Nanobody design against a sunflower FBD domain-containing protein

The target is an FBD domain-containing protein from sunflower, Helianthus annuus, and its sequence may represent a single domain. The site centres on a strand near the N-terminus and the stretch that follows it, where aliphatic and aromatic side chains lie among polar and charged ones.

Target sequence: MMIVRIWFTQAFNRIHDFNMPVFPNLIDFYIGLDVFRGWSMLPTFFNKMPNLEHITFLDGFLRFPHAQHTFTMRWNPPVEVPPCLRFKMKKIIIVNRETITPKELKLIRYLLKHANHLEILTMNAHKIDPKRREQVLKFYRASKSCQIEFV

Starting nanobody: QVQLVESGGGLVQAGGSLRLSCAASGRTSSISTMGWFRQAQGKEREFVATIILLLGMTYYTNSVKGRFTISRDDATNTVYLQMNSLKPEDTAIYYCAAIAARDLMLTGDPEPYDYWGQGTQVTVSS

The two are predicted to dock like this:
């Protein structure tokens, strides 16, 4: 089990040459990322954790640094789907606060589309807007046995 | 509460190698990130390399990428800077620095670093 909350300064938001070792024995990962860099770094984390089976997104994806800027950021899926999603991922927990943003919906859609062995996706937020809840329930699921829970 | 002590500096000919060490003591369990900075005479202190200890995630300034390697020894709370293919422009005082924060930060800015060593001189002769 590994628990990480990580910030990147804005100087690093376009740098792709970070180096990190492989964690081949990591099964359970808890992560908090800022929304502006987390999407660009998430494939890197997945690729370095090839046998990851459980991931928890601790604060959703909406963590703002102190500087308030309006950023428009598109989800840019990686060229190849990370191996842990294709072969190993069984459980995804997303701790949302009160809303699901459009950016978060794109990531949820990607995870459901490509996690072939996913058994459960849990959204741990009690006040999710019913319209957003219905959108998530309608997303395509690569795993036929995948359950989506709102707790 | 954290003390950092650098060692391994010295005089070396261009093309040579040196390995700097930074030993951390005190409340080292609070250290999340360590880095190396350098300051040449008459210049501002500049970022060299950083490592997030938990992740082993590293980042280097462009002028040292491919020549310098930051690493750590998990057992001894020591961070190293292996410097290969040294050039006269690498001549500087090298400082070890550390961030003691619960949230991890990858940064080349000096302000977030809470603790600093005394520095060790590296001199590269032509």
């Amino acid at each position: 089990m590994m628990i990480v909350r990580i910030w990147f300064t804005q100087a690093f938001n376009r740098i792709h040459d970070f180096n990190m070792p492989v964690f081949p024995n990591l099964i359970d990962f808890y992560i908090g990322l800022d929304v502006f860099r987390g999407w660009s770094m998430l494939p890197t984390f997945f690729n370095k954790m090839p046998n990851l089976e459980h991931i928890t997104f601790l604060d959703g994806f909406l963590r703002f640094p102190h500087a308030q800027h309006t950023f428009t950021m598109r989800w840019n899926p990686p060229v190849e789907v990370p191996p842990c999603l294709r072969f190993k991922m069984k459980k995804i927990i997303i701790v949302n606060r009160e809303t699901i943003t459009p950016k978060e919906l794109k990531l949820i859609r990607y995870l459901l589309k490509h996690a072939n062995h996913l058994e459960i996706l849990t959204m741990n937020a009690h006040k999710i807007d019913p319209k957003r809840r219905e959108q998530v329930l309608k997303f395509y699921r690569a795993s036929k046995s995948c359950q989506i829970e709102f707790v | 509460q954290v003390q950092l002590v650098e060692s391994g500096g010295g005089l070396v000919q261009a093309g040579g190698s040196l390995r700097l060490s930074c030993a951390a003591s005190g409340r080292t369990s609070s250290i999340s990130t360590m880095g190396w900075f350098r300051q040449a005479q008459g210049k501002e202190r500049e970022f060299v390399a950083t490592i997030i200890l938990l992740l082993g995630m590293t980042y280097y300034t462009n002028s040292v990428k491919g020549r310098f390697t930051i690493s750590r020894d998990d057992a001894t709370n020591t961070v190293y800077l292996q410097m290969n293919s040294l050039k006269p422009e690498d001549t500087a005082i090298y400082y070890c620095a550390a961030i003691a924060a619960r949230d991890l930060m990858l940064t080349g800015d000096p302000e977030p670093y809470d603790y600093w060593g005394q520095g060790t001189q590296v001199t590269v002769s032509s």

All structures and outcomes here are computed predictions, so experiments might show different effects on binding. Residues are numbered sequentially along each chain, without an antibody numbering scheme. Each step edits the parent sequence, meaning the best design so far, beginning with the starting nanobody.

Step 1. What do Y59L and D103I do together? Binder Tyr59 in CDR2 rests against target Phe12, Asp17 and Phe18, while Asp103 in CDR3 touches target Arg5 and hydrogen-bonds to Trp7. Result: The variant ranks worse and is dropped. Its placement is too uncertain to describe new contacts. Losing an aromatic ring, a polar contact or both may be responsible.

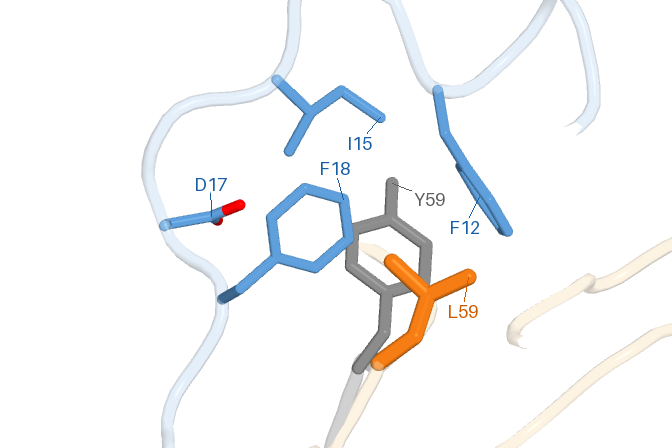
Y59L overlaid on the parent pose near target Phe12, Asp17 and Phe18, with the old side chain gray, the new one orange and target residues blue. Each close-up shows one of several predicted models, with close polar atoms joined by dashes; the description keeps to bonds found in a majority of the models.

Step 2. How do L55I and G108Y fare? Binder Leu55 in CDR2 contacts target Val4, and Gly108 in CDR3 only grazes target Phe12. Result: Predicted binding is reduced, and the parent sequence stays. No reliable bound arrangement emerges. Isoleucine branches closer to the backbone than leucine, and tyrosine is much bulkier than glycine, so either could disturb the fit.

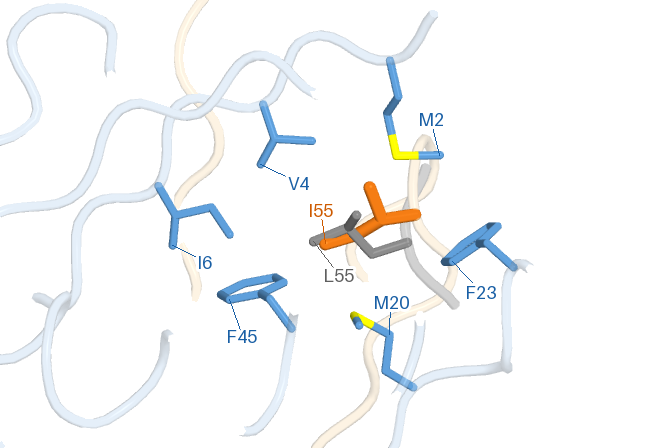
L55I beside target Met2, Val4, Ile6 and Phe45.

Step 3. What follows from L55A with Y59R? In the binder's CDR2, Leu55 meets target Val4, and Tyr59 covers target Phe12, Asp17 and Phe18. Result: This pair comes out behind in the prediction and is not kept. The binder cannot be placed with confidence. Shortening one side chain and charging the other plausibly removes useful nonpolar contact.

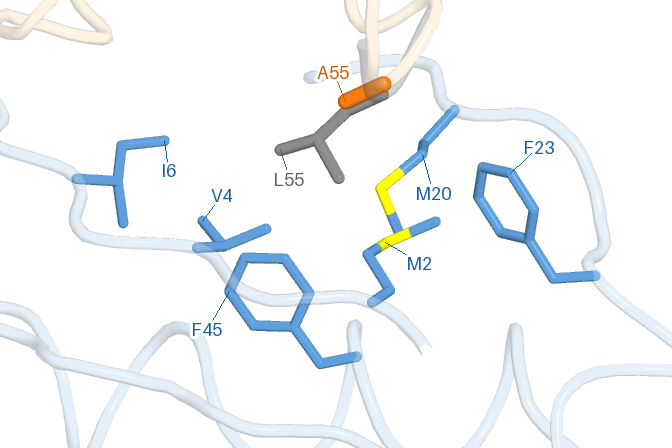
L55A overlaid on the parent pose near target Met2, Val4, Ile6 and Phe45.

Step 4. What happens with Y59D and D103P? Binder Tyr59 lies against target Phe12, Asp17 and Phe18, and binder Asp103 contacts target Arg5 and Trp7. Result: The variant scores below the parent sequence and is discarded. Its contacts are uncertain, but aspartate at 59 might repel target Asp17, and proline might restrict CDR3 just before it pairs with the target strand.

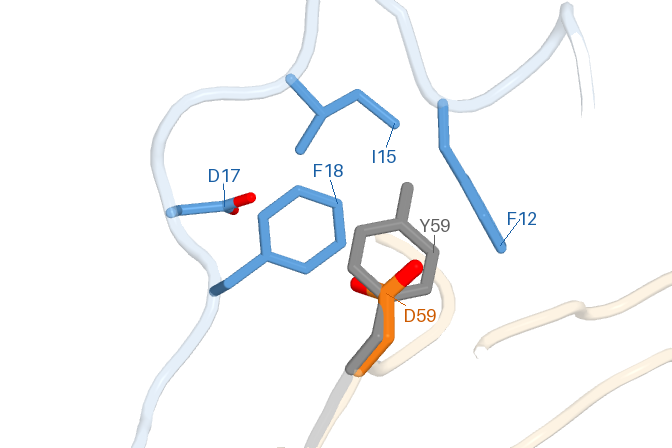
Y59D overlaid on the parent pose near target Phe12, Asp17 and Phe18.

Step 5. How does the design respond to G56K and L104N? Binder Gly56 in CDR2 brushes target Asn19, Met20 and Pro21. Leu104 in CDR3 sits against target Val4 and Ile6, and its backbone hydrogen-bonds to those of Arg5 and Trp7. Result: Predicted affinity increases greatly, and both edits enter the parent sequence. Lys56 now lies against target Pro21. Asn104 keeps the Val4 contact and backbone pairing, gives up Ile6, and adds a hydrogen bond to the backbone of target Arg5. Elsewhere, binder Leu55 gains target Met20, while binder Tyr59 and Leu106 lose target Phe18. Lysine's long carbon chain probably suits the proline ring, and asparagine's amide may secure the strand edge, but their contributions cannot be separated.

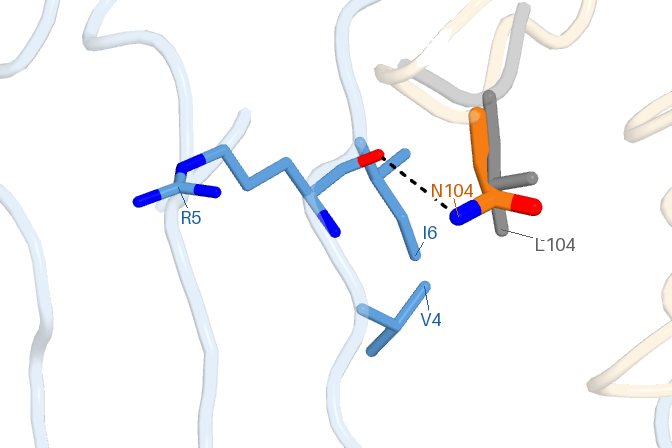
L104N beside target Val4, Arg5 and Ile6.

Step 6. What do L106V, G108T and P112K change in CDR3? Binder Leu106 pairs with the backbone of target Trp7 and touches Phe8. Gly108 skims target Phe12, and Pro112 has no lasting target contact. Result: The variant ranks better, and all three edits are carried forward. Val106 pairs with the backbones of target Trp7 and Thr9 and nestles among Phe8, Phe12 and Phe18. Thr108 rests on target Gln10 and hydrogen-bonds to it through both backbone and side chain, while Lys112 finds no steady partner. Binder Thr107 gains a hydrogen bond to target Thr9. In CDR2, Tyr59 regains target Phe18, Met57 exchanges target Phe45 for Met20, and Leu55 loses Met20. The longer run of hydrogen bonds is a likely reason for the gain, though no single edit can be credited.

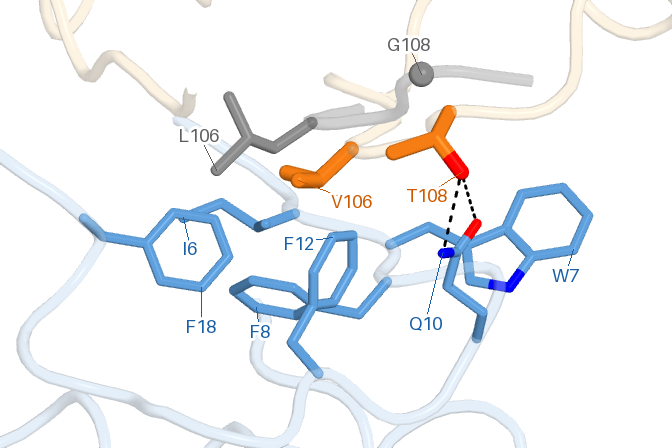
L106V and G108T beside target Trp7, Phe8, Gln10, Phe12 and Phe18.

Step 7. Where do Y59N, M105R and T107S leave the design? Binder Tyr59 contacts target Phe12, Asp17 and Phe18. In CDR3, Met105 lies on target Trp7 and Thr9, and Thr107 touches and hydrogen-bonds to Thr9. Result: It scores far below the parent sequence, which is retained. Asn59 still meets both phenylalanines and bonds to the Asp17 backbone, but Arg105 keeps only Trp7, and Ser107 hardly reaches the target. Binder Asn104 gains target Ile6, while Thr108 loses its hydrogen bonds to target Gln10. A loosened hold around Thr9 and Gln10 may explain the decline.

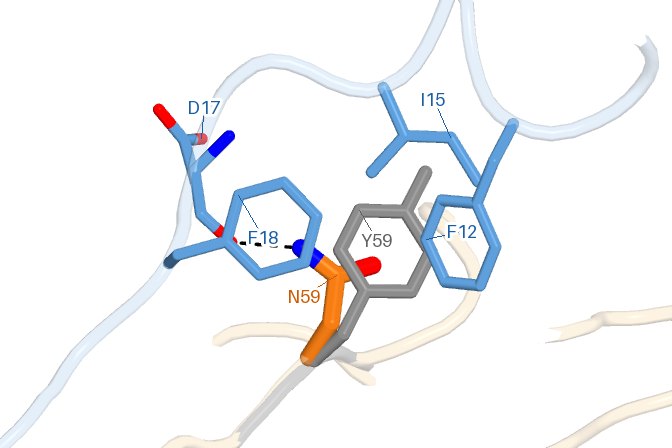
Y59N beside target Phe12, Asp17 and Phe18.

Step 8. What is the effect of D103Y with V106L? Binder Asp103 forms a salt bridge with target Arg63 in the current parent sequence. Val106 pairs with target Trp7 and Thr9 and contacts Phe8, Phe12 and Phe18. Result: Predicted affinity decreases, so neither edit is kept. Tyr103 leans on target Arg5 in place of the salt bridge, Leu106 keeps valine's partners, and binder Met57 gains target Phe45. The lost charge pair is a plausible cost, although leucine's shape could also matter.

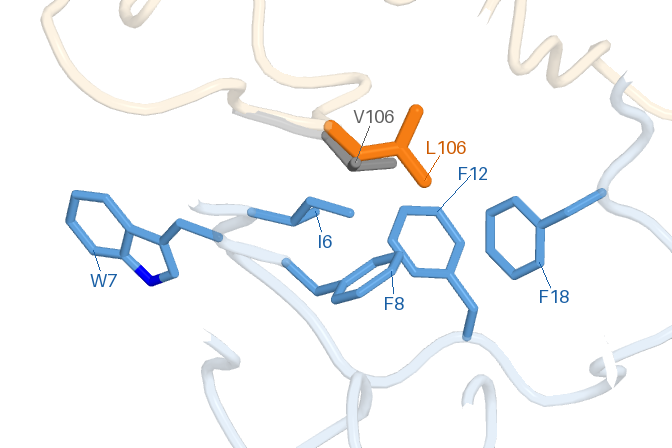
V106L beside target Trp7, Phe8, Phe12 and Phe18.

Step 9. What if K56G, N104L and V106L restore three starting residues? Binder Lys56 touches target Pro21, Asn104 meets target Val4 and bonds to Arg5 and Trp7, and Val106 pairs with the target backbone beside the phenylalanine cluster. Result: The variant ranks worse and is set aside. Gly56 makes only glancing contact. Leu104 regains target Ile6 but lacks the extra bond to the Arg5 backbone, and Leu106 keeps the same partners. Binder Leu54 loses target Met2 and Val4, Leu55 loses Met2, and Met57 gains target Phe45. This fits the idea from step 5 that the Pro21 contact, the amide's hydrogen bond or both are useful.

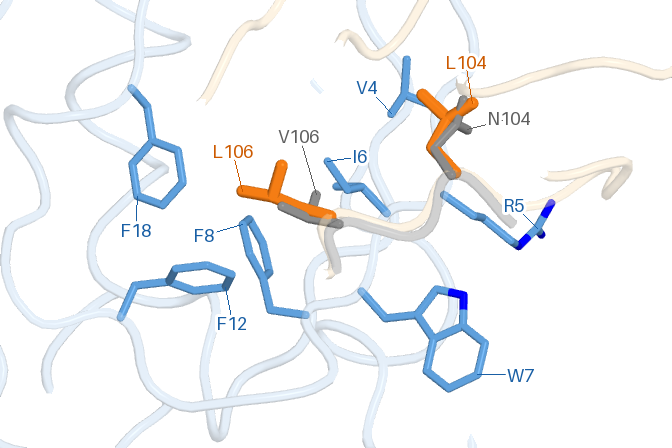
V106L and N104L beside target Val4, Arg5, Ile6, Trp7 and Phe8.

Step 10. How do L55W, Y59F and V106N compare with the parent sequence? Binder Leu55 sits among target Met2, Val4, Ile6 and Phe45. Binder Tyr59 and Val106 share target Phe12 and Phe18, with Tyr59 also on Asp17 and Val106 on Phe8. Result: Predicted binding is sharply reduced, and the edits are dropped. There is no dependable pose to inspect. Tryptophan may be too large, asparagine may be too polar for the aromatic cluster, and the tyrosine hydroxyl may be missed.

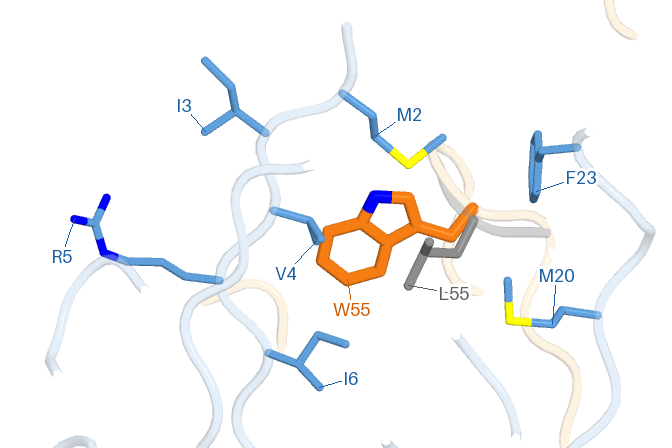
L55W overlaid on the parent pose near target Met2, Val4, Ile6 and Phe23.

Step 11. What comes of introducing charges with Y59R and V106D? Binder Tyr59 touches target Phe12, Asp17 and Phe18, while Val106 combines backbone pairing with contact to the target's phenylalanines. Result: The variant comes out far behind in the prediction and is not kept. The binder shifts. Arg59 touches target Phe18 and forms a salt bridge with Asp17, but also approaches the like charge of Arg14. Asp106 holds no steady contact. Binder Met105 gains target Phe8, Leu55 loses target Met2, and the salt bridges from framework Lys65 to target Asp17 and from Asp103 to target Arg63 disappear. Burying a carboxylate among aromatic rings is probably costly, and the new salt bridge merely replaces an existing one.

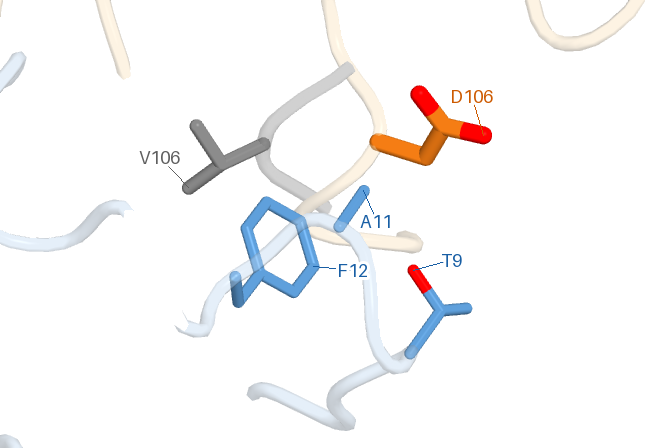
V106D near target Thr9, Ala11 and Phe12, with the parent binder overlaid on the new pose.

Step 12. How does the nonpolar pair Y59V and V106M perform? Binder Tyr59 and Val106 both meet target Phe12 and Phe18, and Val106 pairs with target Trp7 and Thr9. Result: Predicted affinity decreases greatly, and the parent sequence stands. The pose moves, leaving Val59 on target Ile15 and Phe18. Met106 pairs with target Arg5 and Trp7 and touches Ile6, Phe8 and Phe18. Other contacts rearrange too, with binder Leu54 and Leu55 both losing target Val4. Nonpolar character alone seems insufficient, perhaps because side-chain shape helps align CDR3 along the strand.

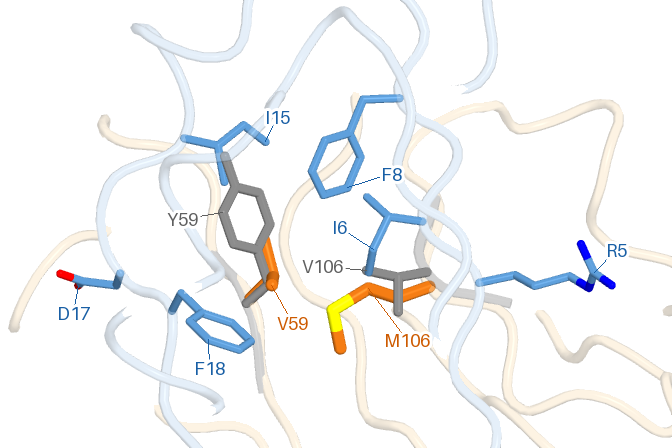
V106M and Y59V near target Arg5, Ile6, Phe8, Ile15 and Phe18, with the parent binder overlaid on the new pose.

Step 13. What do L54F, M57F and T107H bring? In CDR2, binder Leu54 contacts target Met2 and Val4, and Met57 contacts target Phe8, Phe18 and Met20. Binder Thr107 hydrogen-bonds to target Thr9. Result: The variant ranks far worse and is discarded. Its bound position is unresolved, so contacts cannot explain the outcome. Rigid rings may crowd spaces that suit smaller or more flexible side chains.

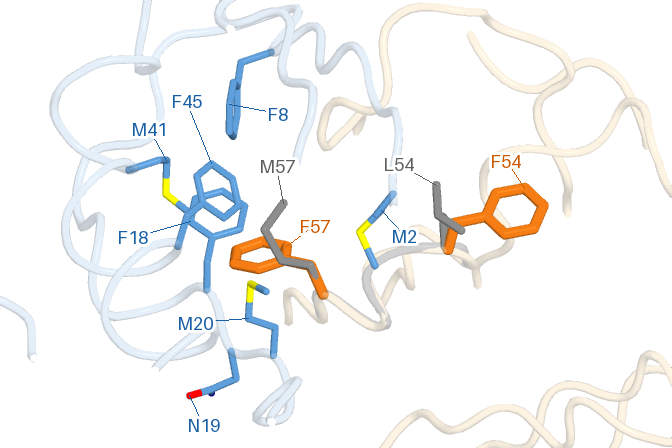
M57F and L54F overlaid on the parent pose near target Met2, Phe8, Phe18 and Met20.

Step 14. What happens when T58I, Y59M and D103F are combined? Binder Thr58 in CDR2 pairs with the backbone of target Asn19, Tyr59 rests on target Phe12, Asp17 and Phe18, and Asp103 bridges to target Arg63. Result: The combination scores far below the parent sequence and is dropped. No trustworthy pose is found. All three edits remove polar groups, and losing the tyrosine ring or the salt bridge could contribute.

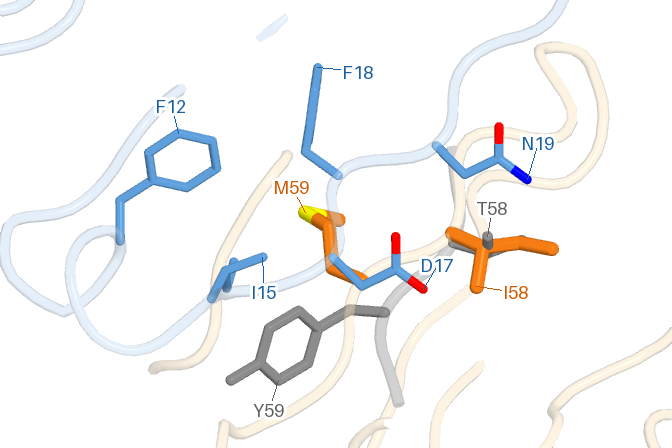
Y59M and T58I beside target Phe12, Asp17, Phe18 and Asn19.

Step 15. How do K56R, T107I and D109F affect the design? Binder Lys56 lies against target Pro21, Thr107 touches and hydrogen-bonds to target Thr9, and Asp109 in CDR3 just brushes target Gln10. Result: Predicted binding is reduced, and the parent sequence stays. Arg56 keeps Pro21, Ile107 touches Thr9 without the hydrogen bond, and Phe109 adds little at Gln10. Binder Met105 also loses Thr9. The missing hydroxyl may matter, although the serine in step 7 suggests that a hydroxyl alone may not suffice.

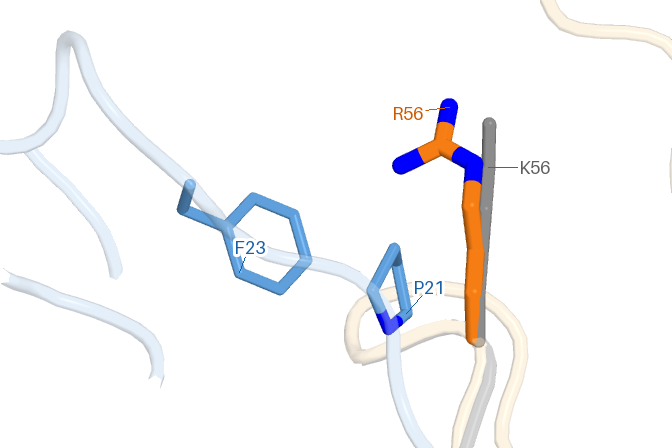
K56R beside target Pro21 and Phe23.

The best design overall comes from step 6 and carries G56K, L104N, L106V, G108T and P112K. It ranks far better than the start, and its interface is predicted with moderate confidence.

Final nanobody: QVQLVESGGGLVQAGGSLRLSCAASGRTSSISTMGWFRQAQGKEREFVATIILLLKMTYYTNSVKGRFTISRDDATNTVYLQMNSLKPEDTAIYYCAAIAARDNMVTTDPEKYDYWGQGTQVTVSS

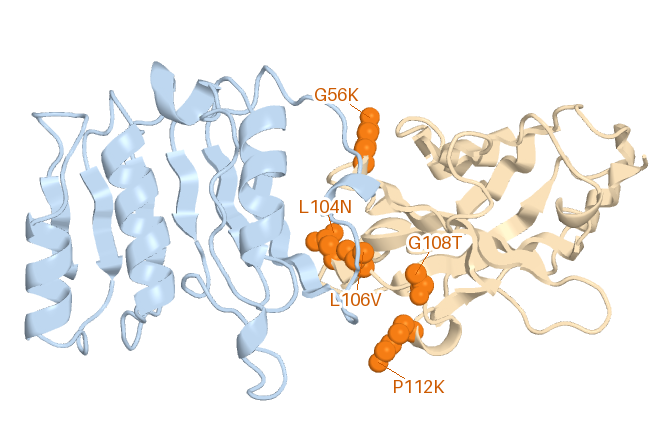
The final complex, with the target pale blue, the binder pale orange and side chains that differ from the start shown as orange spheres.

What does this target want from a binder? Every step combines edits, so preferences at single positions are inferences. The predictions favor a CDR3 whose backbone pairs with target Arg5, Trp7 and Thr9. Asparagine at binder position 104 adds a hydrogen bond, compact valine at 106 fits the phenylalanine cluster, and threonines at 107 and 108 bond to target Thr9 and Gln10. Binder Met105 covers target Trp7 and Thr9, and an acidic residue at 103 complements target Arg63.

In CDR2, the predictions favor leucines at 54 and 55 and flexible methionine at 57 for the nonpolar surface, lysine at 56 against target Pro21, and tyrosine at 59. Binder Thr58 pairs with the backbone of target Asn19, and framework Lys65 supplies a positive charge for target Asp17. They disfavor combinations that replace binder Tyr59, Asp103 or Thr107, put aromatic rings at 54, 55 or 57, or place a polar, charged or longer side chain at 106.